# Nanobody variants against the toxin MazF

Target, the bacterial toxin MazF: MKRGEIRTLQADGYASKPRPLVIVQSDAVDRFDSVITCLLTSYDSSDIDTRVRLEPSPENGLNKVSYVMTDKIVTVDRKLLGYQVGVVDDAAMANIGRQLMRVLGLL

Starting nanobody (VHH): EVQLLESGGGLVQPGGSLRLSCAASGFTFSDERMYWVRQAPGKGPEWVSTIGYDGSSTYYADSVKGRFTISRDNSKNTLYLQMNSLRAEDTAVYYCAKIEPSDEPVGDLYRGQGTLVTVSS

Backbone model:
Amino acid sequence: MKRGEIRTLQADGYASKPRPLVIVQSDAVDRFDSVITCLLTSYDSSDIDTRVRLEPSPENGLNKVSYVMTDKIVTVDRKLLGYQVGVVDDAAMANIGRQLMRVLGLL
Amino acid sequence: EVQLLESGGGLVQPGGSLRLSCAASGFTFSDERMYWVRQAPGKGPEWVSTIGYDGSSTYYADSVKGRFTISRDNSKNTLYLQMNSLRAEDTAVYYCAKIEPSDEPVGDLYRGQGTLVTVSS
């Protein structure tokens, strides 16, 4: 499990569809049963600067244009993570990191 | 109709090796990312490995990294899992899988019937 992986969230509810997450926790911080993630949405967020757009690619495994919601930081129990959908490219991960610092008031 | 047929499972001692195969039909195999998932008795499904459509990108669960190798032969429509240094906790039914078509950002996995791997001394 590494920073930049897109994983599914294993939903508990019946009829729930798989939900994508991006792992944003540093690989150096790995002593916990949980992991820090950002939710993805396909809802058009192009006018929200802190949401990072991802185009579908063979590497990221997404079916459609999606946005990494740096405003939706979620700590998830590792056992609730499903299959690896793909990996976010390095340039997008750098942007996600910058937007996380902005959202958290660290810039 | 999509068909995924796993084979190569069996009884093996700890430290041993097995090679699983998956024969695929009913879709353009070379256009699909492929997955291995496993399910131990009484437990939920566990993702094991992912391979990109041309075989150049591979990903592994932490529990199998360095011991398992996913590969594919697109000319034979076949997916493989080489399992080395097997442990008792690797005992499970292993499933070959692909993502079902979906209009959502991610989809559910379609899996075959599976092949049983038992690791026991």
């Amino acid at each position: 499990m590494k920073r930049g992986e897109i994983r599914t969230l294993q939903a508990d509810g019946y009829a729930s569809k798989p939900r994508p997450l991006v792992i944003v926790q540093s690989d150096a911080v790995d002593r916990f049963d949980s992991v820090i993630t950002c939710l993805l949405t396909s809802y058009d967020s192009s006018d929200i600067d802190t949401r990072v757009r991802l185009e579908p690619s063979p590497e990221n495994g997404l079916n459609k244009v999606s946005y990494v919601m740096t405003d939706k930081i979620v700590t998830v129990d590792r056992k609730l993570l499903g299959y690896q959908v793909g990996v976010v490219d390095d340039a997008a991960m750098a942007n996600i990191g910058r937007q996380l610092m902005r959202v958290l008031g660290l810039l | 109709e999509v068909q995924l047929l796993e084979s190569g499972g069996g009884l093996v001692q700890p430290g041993g090796s097995l090679r699983l195969s998956c024969a695929a039909s009913g879709f353009t195999f070379s256009d699909e990312r492929m997955y291995w998932v496993r399910q131990a008795p009484g437990k939920g499904p566990e993702w094991v490995s992912t391979i990109g459509y041309d075989g150049s990108s591979t990903y592994y669960a932490d529990s199998v990294k360095g011991r398992f190798t996913i590969s594919r032969d697109n000319s034979k429509n076949t997916l493989y899992l080489q399992m080395n240094s097997l442990r008792a906790e690797d005992t499970a039914v292993y499933y070959c899988a692909k993502i079902e078509p979906s209009d959502e950002p991610v989809g559910d996995l379609y899996r075959g019937q599976g092949t049983l791997v038992t690791v026991s001394s």

The site combines MazF strands with loops around target Pro18, Asn63 and Tyr83. The binder's third complementarity-determining region (CDR3) reaches all of these loops, while CDR1, CDR2 and framework Trp47 cover the surface around target Pro58 and Tyr83 to Val87. Residues are numbered sequentially along each chain, without an antibody numbering scheme.

All structures and outcomes here are computed predictions about the interface, not measurements. Each round mutates the working design, meaning the best variant so far, and is compared with it.

## CDR1, CDR2 and the middle of CDR3

Round 1 pairs Arg33Trp with Glu104Trp, and the predicted call is far worse. In the starting binder, Arg33 hydrogen-bonds to the backbone of target Pro58 and Val85, and Glu104 forms a salt bridge with target Lys17. The variant cannot be placed reliably. Lost charge pairing or added bulk could be responsible, but the mutations cannot be judged separately.

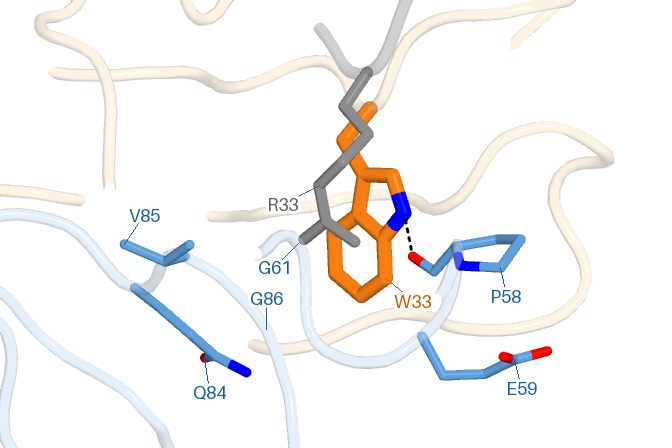
Arg33Trp, with the old side chain in gray, the new one in orange and target residues, including Pro58, Gly61 and Val85, in blue. Here and below, any dashes link polar atoms that lie close in one sampled model; the text follows the consensus of the predictions, so the two can differ.

In round 2, Tyr35Leu with Pro105Thr is predicted to strengthen binding, and both are carried forward. Binder Leu35 lies against target Tyr83, as the tyrosine does. Thr105 trades proline's packing on target Ser42 and Lys64 for Pro20, keeps the backbone pairing with target Asn63 and adds further hydrogen bonding to it. Replacing proline frees a backbone NH, which may help, though either mutation could supply the gain.

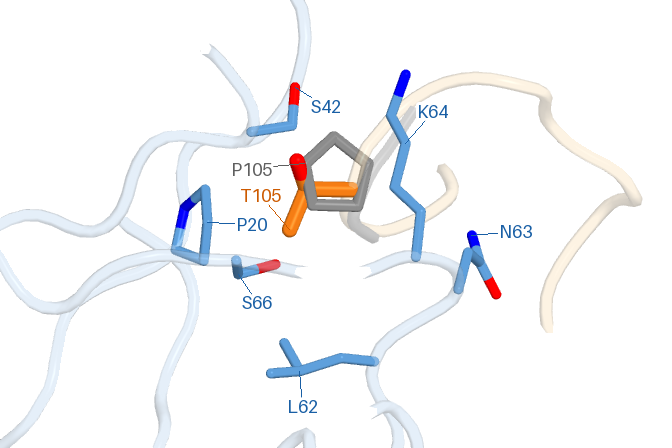
Pro105Thr beside target Pro20, Ser42, Asn63 and Lys64.

Adding Arg33Ile and Tyr53Asp in round 3 should make binding much weaker. In the working design, Arg33 bonds to the backbone of target Gly61 and Val85, and Tyr53 grazes target Pro58. Isoleucine cannot donate side-chain hydrogen bonds and aspartate is a poor partner for a proline ring, but without a dependable model of the complex the cause remains open.

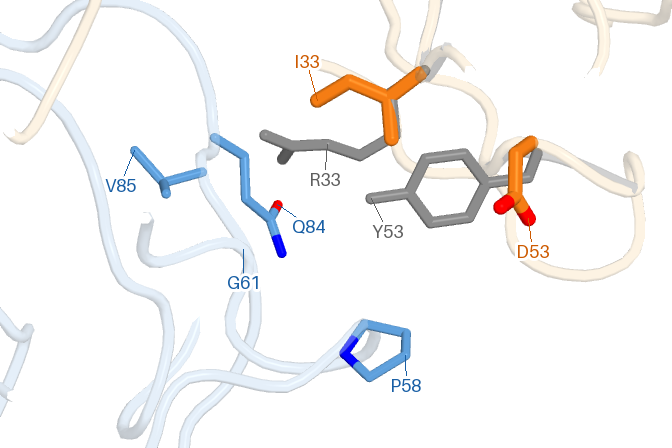
Arg33Ile and Tyr53Asp, overlaid on the earlier pose near target Pro58, Gly61 and Val85.

## The flanks and centre of CDR3

Against the working design, Ser102Pro with Asp108Gly in round 4 is modelled to bind far worse. Binder Ser102 only brushes target Asn63, and Asp108 rests on target Pro18. No convincing binding geometry emerges for the variant. Proline restricts the backbone and glycine loosens it, so the pair may disturb the shape of CDR3.

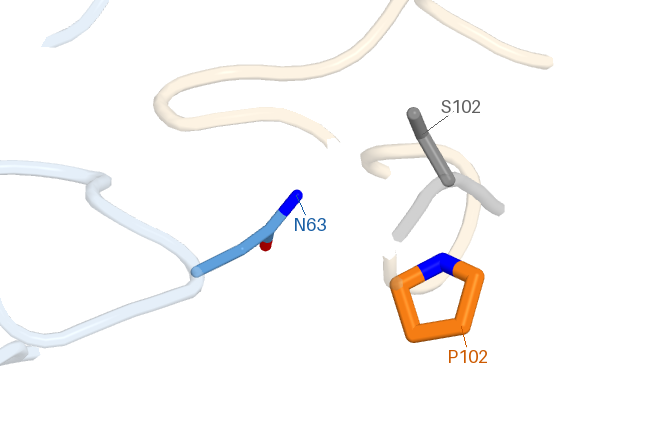
Ser102Pro next to target Asn63.

Round 5 introduces Ile99Arg and Asp108Pro, which together seem to hurt predicted binding. Binder Arg99 retains the packing on target Tyr83 and adds hydrogen bonds to Asn63 and the Gly61 backbone, while binder Pro108 touches target Ala15 as well as Pro18. The framework gains contact with target Tyr14, but binder Arg33 loses its bond to target Val85. These mostly added contacts do not explain the decline, although partly burying arginine's charge may be costly.

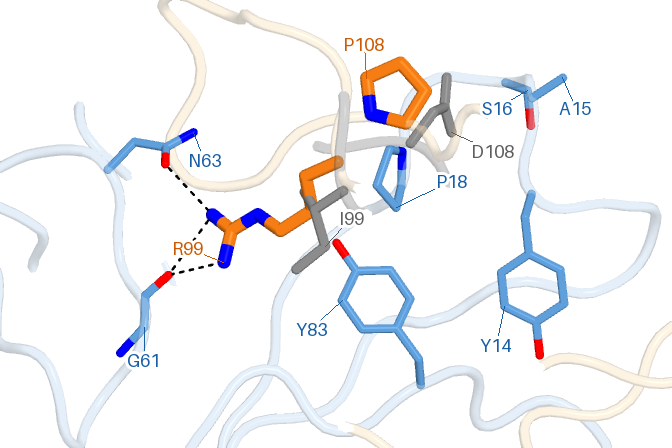
Ile99Arg and Asp108Pro among target Ala15, Pro18, Gly61, Asn63 and Tyr83.

For Thr105Asn with Asp108Pro in round 6, the computed verdict is better, and both join the working design. Binder Asn105 keeps the backbone bonds to target Asn63, shifts its packing from Pro20 to Ser42 and Lys64, and gains a hydrogen bond to Ser66. Pro108 again spans target Ala15 and Pro18, and framework Val37 and Trp47 engage target Tyr14, though binder Tyr59 leaves target Val87. Since round 5 shares Pro108, the accompanying mutations probably account for the opposite outcomes.

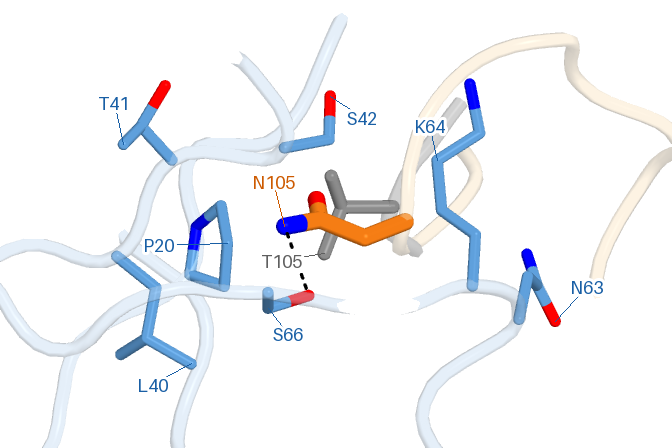
Thr105Asn beside target Pro20, Ser42, Asn63, Lys64 and Ser66.

In round 7, Arg33Gln with Gly107Asn is predicted to weaken binding greatly. Binder Gln33 loses arginine's hold on the target backbone. Asn107 keeps glycine's backbone bond to target Tyr83 and adds a bond to target Asn63, but the nanobody shifts, losing framework packing on target Tyr14 and Arg7. One reading is that a side chain at 107 fits only by displacing the binder, though that mutation is not isolated.

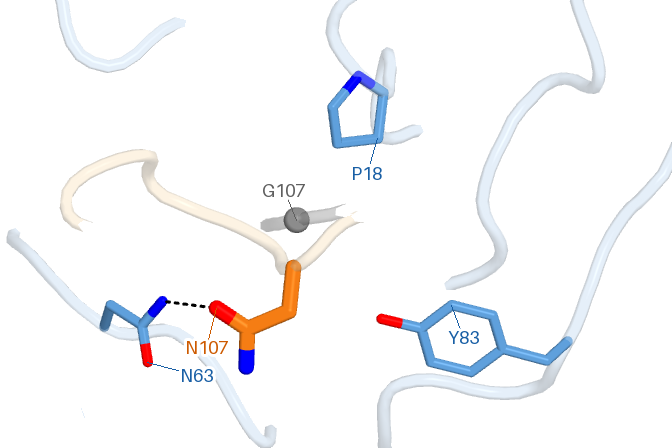
Gly107Asn with target Pro18, Asn63 and Tyr83.

Introducing Ile99Met and Asn105Glu in round 8 should leave binding much weaker. Binder Met99 still contacts target Tyr83. Glu105 packs against target Pro20, Thr41 and Ser42 and hydrogen-bonds to Ser42, but gives up the Ser66 bond. The new bonds may not repay the cost of stripping water from a carboxylate, and methionine may also contribute.

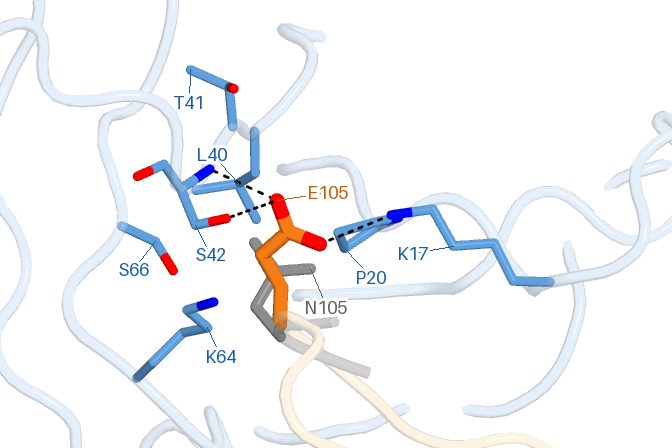
Asn105Glu near target Pro20, Thr41, Ser42 and Ser66.

Relative to the working design, Arg33Asn with Pro108Leu in round 9 is expected to bind far worse. The mutations remove the arginine that bonds to target Gly61 and Val85 and the ring that lies on target Ala15 and Pro18. The variant's placement is too uncertain to assign new contacts. Losing proline's restraint on CDR3 is one possible cause.

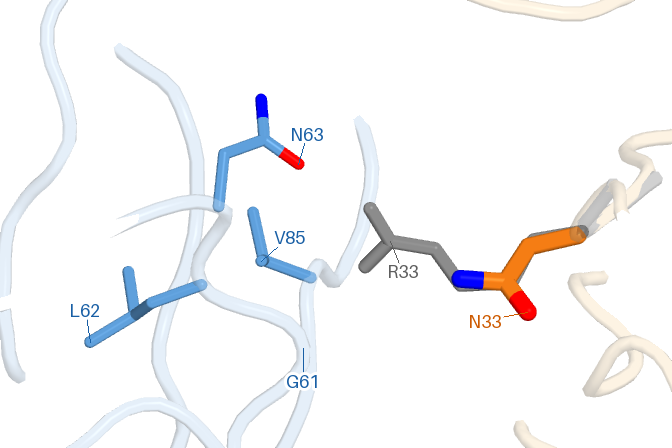
Arg33Asn, superimposed on the earlier pose beside target Gly61, Asn63 and Val85.

Round 10 makes Asn105Asp alone, which appears to hurt predicted binding badly. Binder Asp105 keeps the bonds to target Asn63 and Ser66, adds a bond to Ser42 and moves its packing from Ser42 and Lys64 to Pro20. Aspartate and asparagine are nearly identical in size, so the negative charge is the likely liability, consistent with glutamate in round 8.

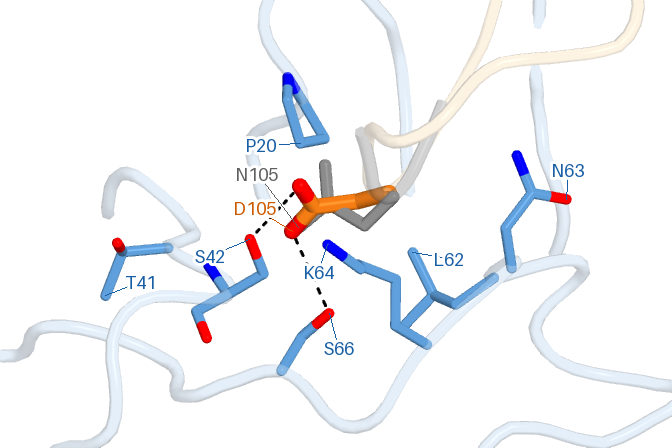
Asn105Asp among target Pro20, Ser42, Asn63 and Ser66.

For Asn105His in round 11, the predicted call is worse. Histidine retains the bond to target Ser66 and extends its packing to Pro20, Leu40 and Thr41, but loses some hydrogen bonding to Asn63. Elsewhere, binder Trp47 and Tyr59 lose packing on target Tyr14 and Gly86, respectively, and binder Thr50 loses its bond to target Gln84. The larger ring may fit locally at the expense of the wider interface.

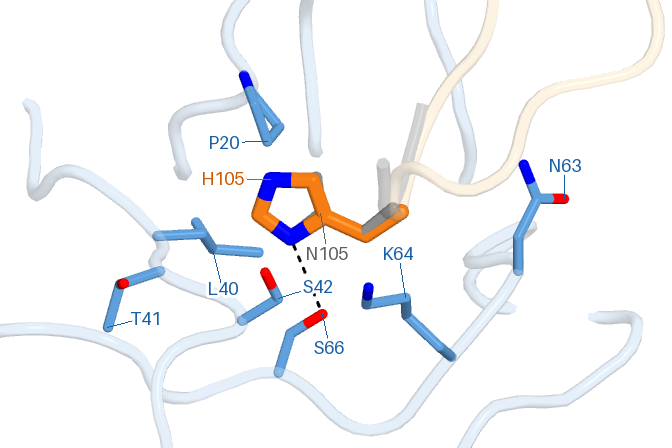
Asn105His with target Pro20, Leu40, Thr41, Ser42 and Ser66.

## CDR1 and CDR2 at the target's Pro58 loop

In round 12, Arg33Ala is predicted to strengthen binding, and it is kept. Arginine's bonds to the backbone of target Gly61 and Val85 disappear, and alanine makes no lasting contact, while binder Tyr53 settles against target Pro58. Arginine's bonds may be worth less than the cost of immobilising and desolvating it. Their loss alone is therefore unlikely to explain rounds 1, 3, 7 and 9, each of which combines a replacement larger than alanine with a second mutation.

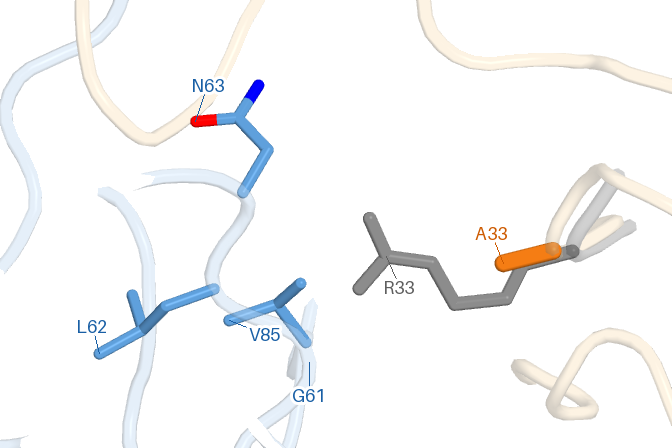
Arg33Ala beside target Gly61, Leu62, Asn63 and Val85.

Adding Tyr59Asn and Pro108Ile in round 13 should make binding far weaker. Binder Tyr59 bonds to the backbone of target Glu59 and lies across target Gln84 and Gly86, while binder Pro108 covers target Ala15 and Pro18. No trustworthy complex results. Asparagine probably lacks tyrosine's reach and isoleucine lacks proline's backbone constraint, and either could matter.

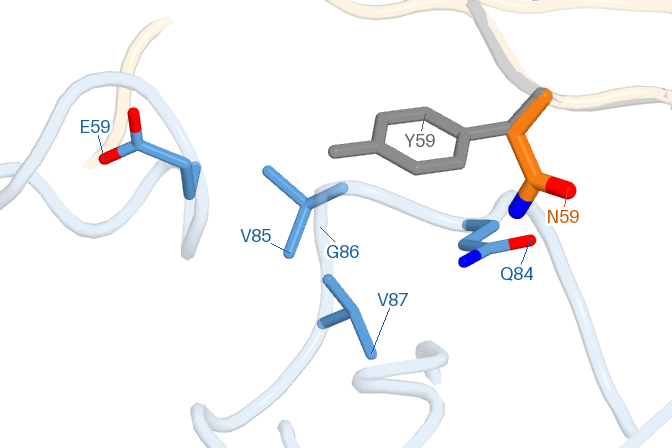
Tyr59Asn, overlaid on the earlier pose near target Glu59, Gln84 and Gly86.

## The target's Tyr83 patch and the surrounding interface

Compared with the working design, Ile99Leu in round 14 is modelled to bind far worse. Binder Ile99 packs against target Tyr83, whereas the leucine variant has no reliable placement. The side chains are isomers, which points to shape: isoleucine's branching next to the backbone may support this packing or the base of CDR3. The results with arginine and methionine are compatible with that view.

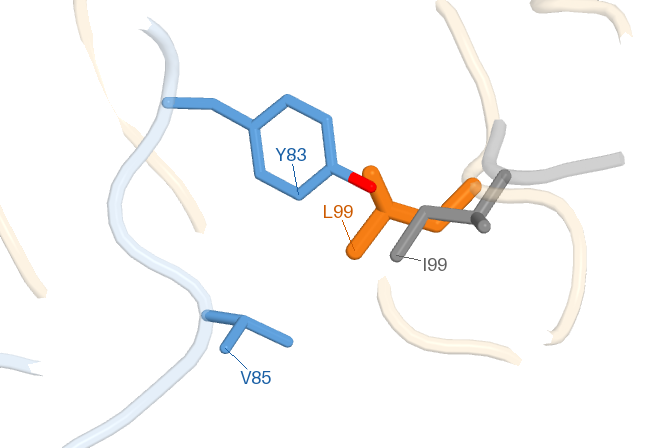
Ile99Leu, set onto the earlier pose beside target Tyr83 and Val85.

In round 15, Leu109Phe seems very damaging to predicted binding. Binder Leu109 touches target Tyr14 and Tyr83 and pairs its backbone with that of Tyr14. The variant's orientation is unresolved, but a larger, rigid ring may not fit against these tyrosines.

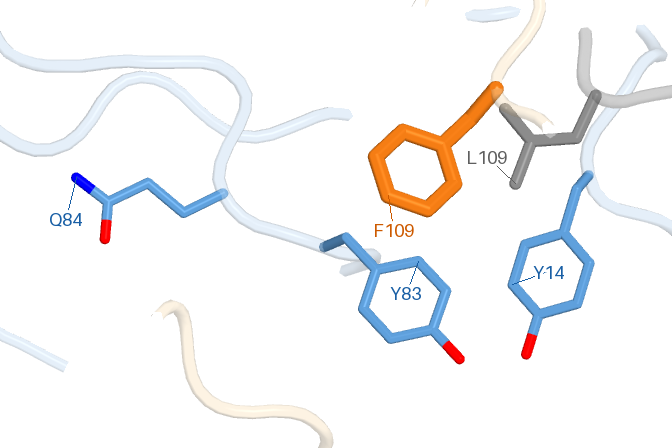
Leu109Phe with target Tyr14, Tyr83 and Gln84.

For Glu32Tyr with Ser102Gly in round 16, the computed verdict is far worse. Binder position 32 has no persistent target contact before or after, and position 102 loses only a glancing touch on target Lys64. Framework Trp47, however, no longer packs against target Arg7 and Tyr14. The local contacts do not explain so large a change, which suggests an indirect effect through loop conformation.

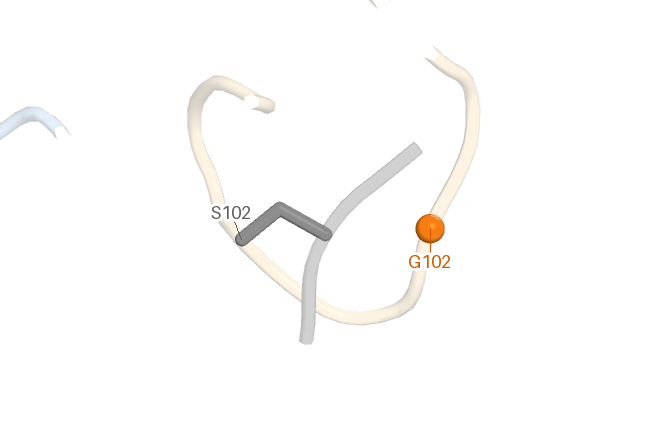
Ser102Gly, with no target residue near enough to be drawn.

In round 17, Tyr59Gln with Asn105Tyr is predicted to weaken binding sharply. In the working design, Asn105 now rests on target Leu62 and bonds to Ser66, while binder Tyr59 contacts target Glu59, Gln84 and Gly86. The variant cannot be positioned with confidence. Losing the ring at 59, crowding at 105, or both could be responsible.

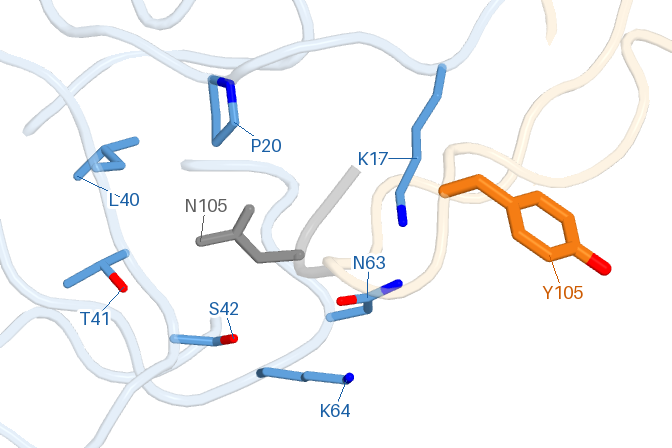
Asn105Tyr, superimposed on the earlier pose near target Pro20, Leu40, Ser42 and Lys64.

## The whole interface

The best design overall comes from round 12 and differs from the start by Arg33Ala, Tyr35Leu, Pro105Asn and Asp108Pro. It is predicted to bind far better than the starting nanobody, and its interface is modelled with confidence.

Final sequence: EVQLLESGGGLVQPGGSLRLSCAASGFTFSDEAMLWVRQAPGKGPEWVSTIGYDGSSTYYADSVKGRFTISRDNSKNTLYLQMNSLRAEDTAVYYCAKIEPSDENVGPLYRGQGTLVTVSS

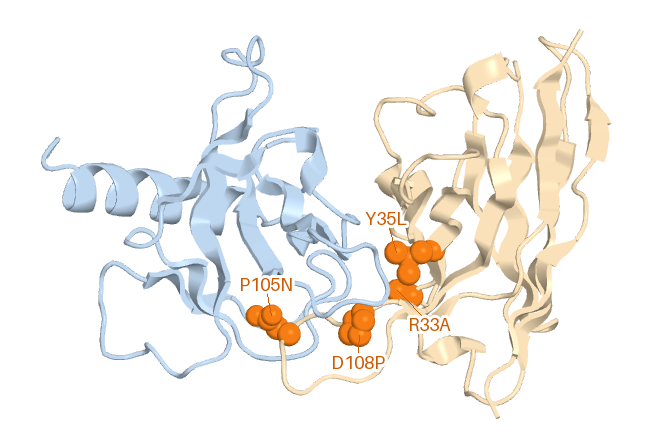
The final complex, with MazF in pale blue, the nanobody in pale orange and the side chains that differ from the start as orange spheres.

The predictions favor closely fitted hydrophobic side chains around target Tyr83 and Tyr14, supplied by binder Leu35, Ile99 and Leu109 and framework Val37, Pro45 and Trp47. In CDR3, they favor a compact, neutral asparagine at 105 that bonds to target Ser66. The best design follows it with Val106, Gly107 and Pro108, which meet the target around Pro18 and Tyr83. It also keeps acidic Asp103 and Glu104 opposite target Lys17, and aromatic Tyr53 and Tyr59 against target Pro58 and Gln84, though none of these residues is tested alone. At binder position 33, small alanine is preferred to arginine.

The predictions disfavor negative charge or a bulky ring at binder 105, leucine at 99 and phenylalanine at 109. Paired mutations also suggest caution in replacing binder Tyr59, Ser102, Glu104, Gly107 or Pro108. Extra local contacts are a poor guide here, and the favored side chains are those that fit while leaving the framework seated against MazF.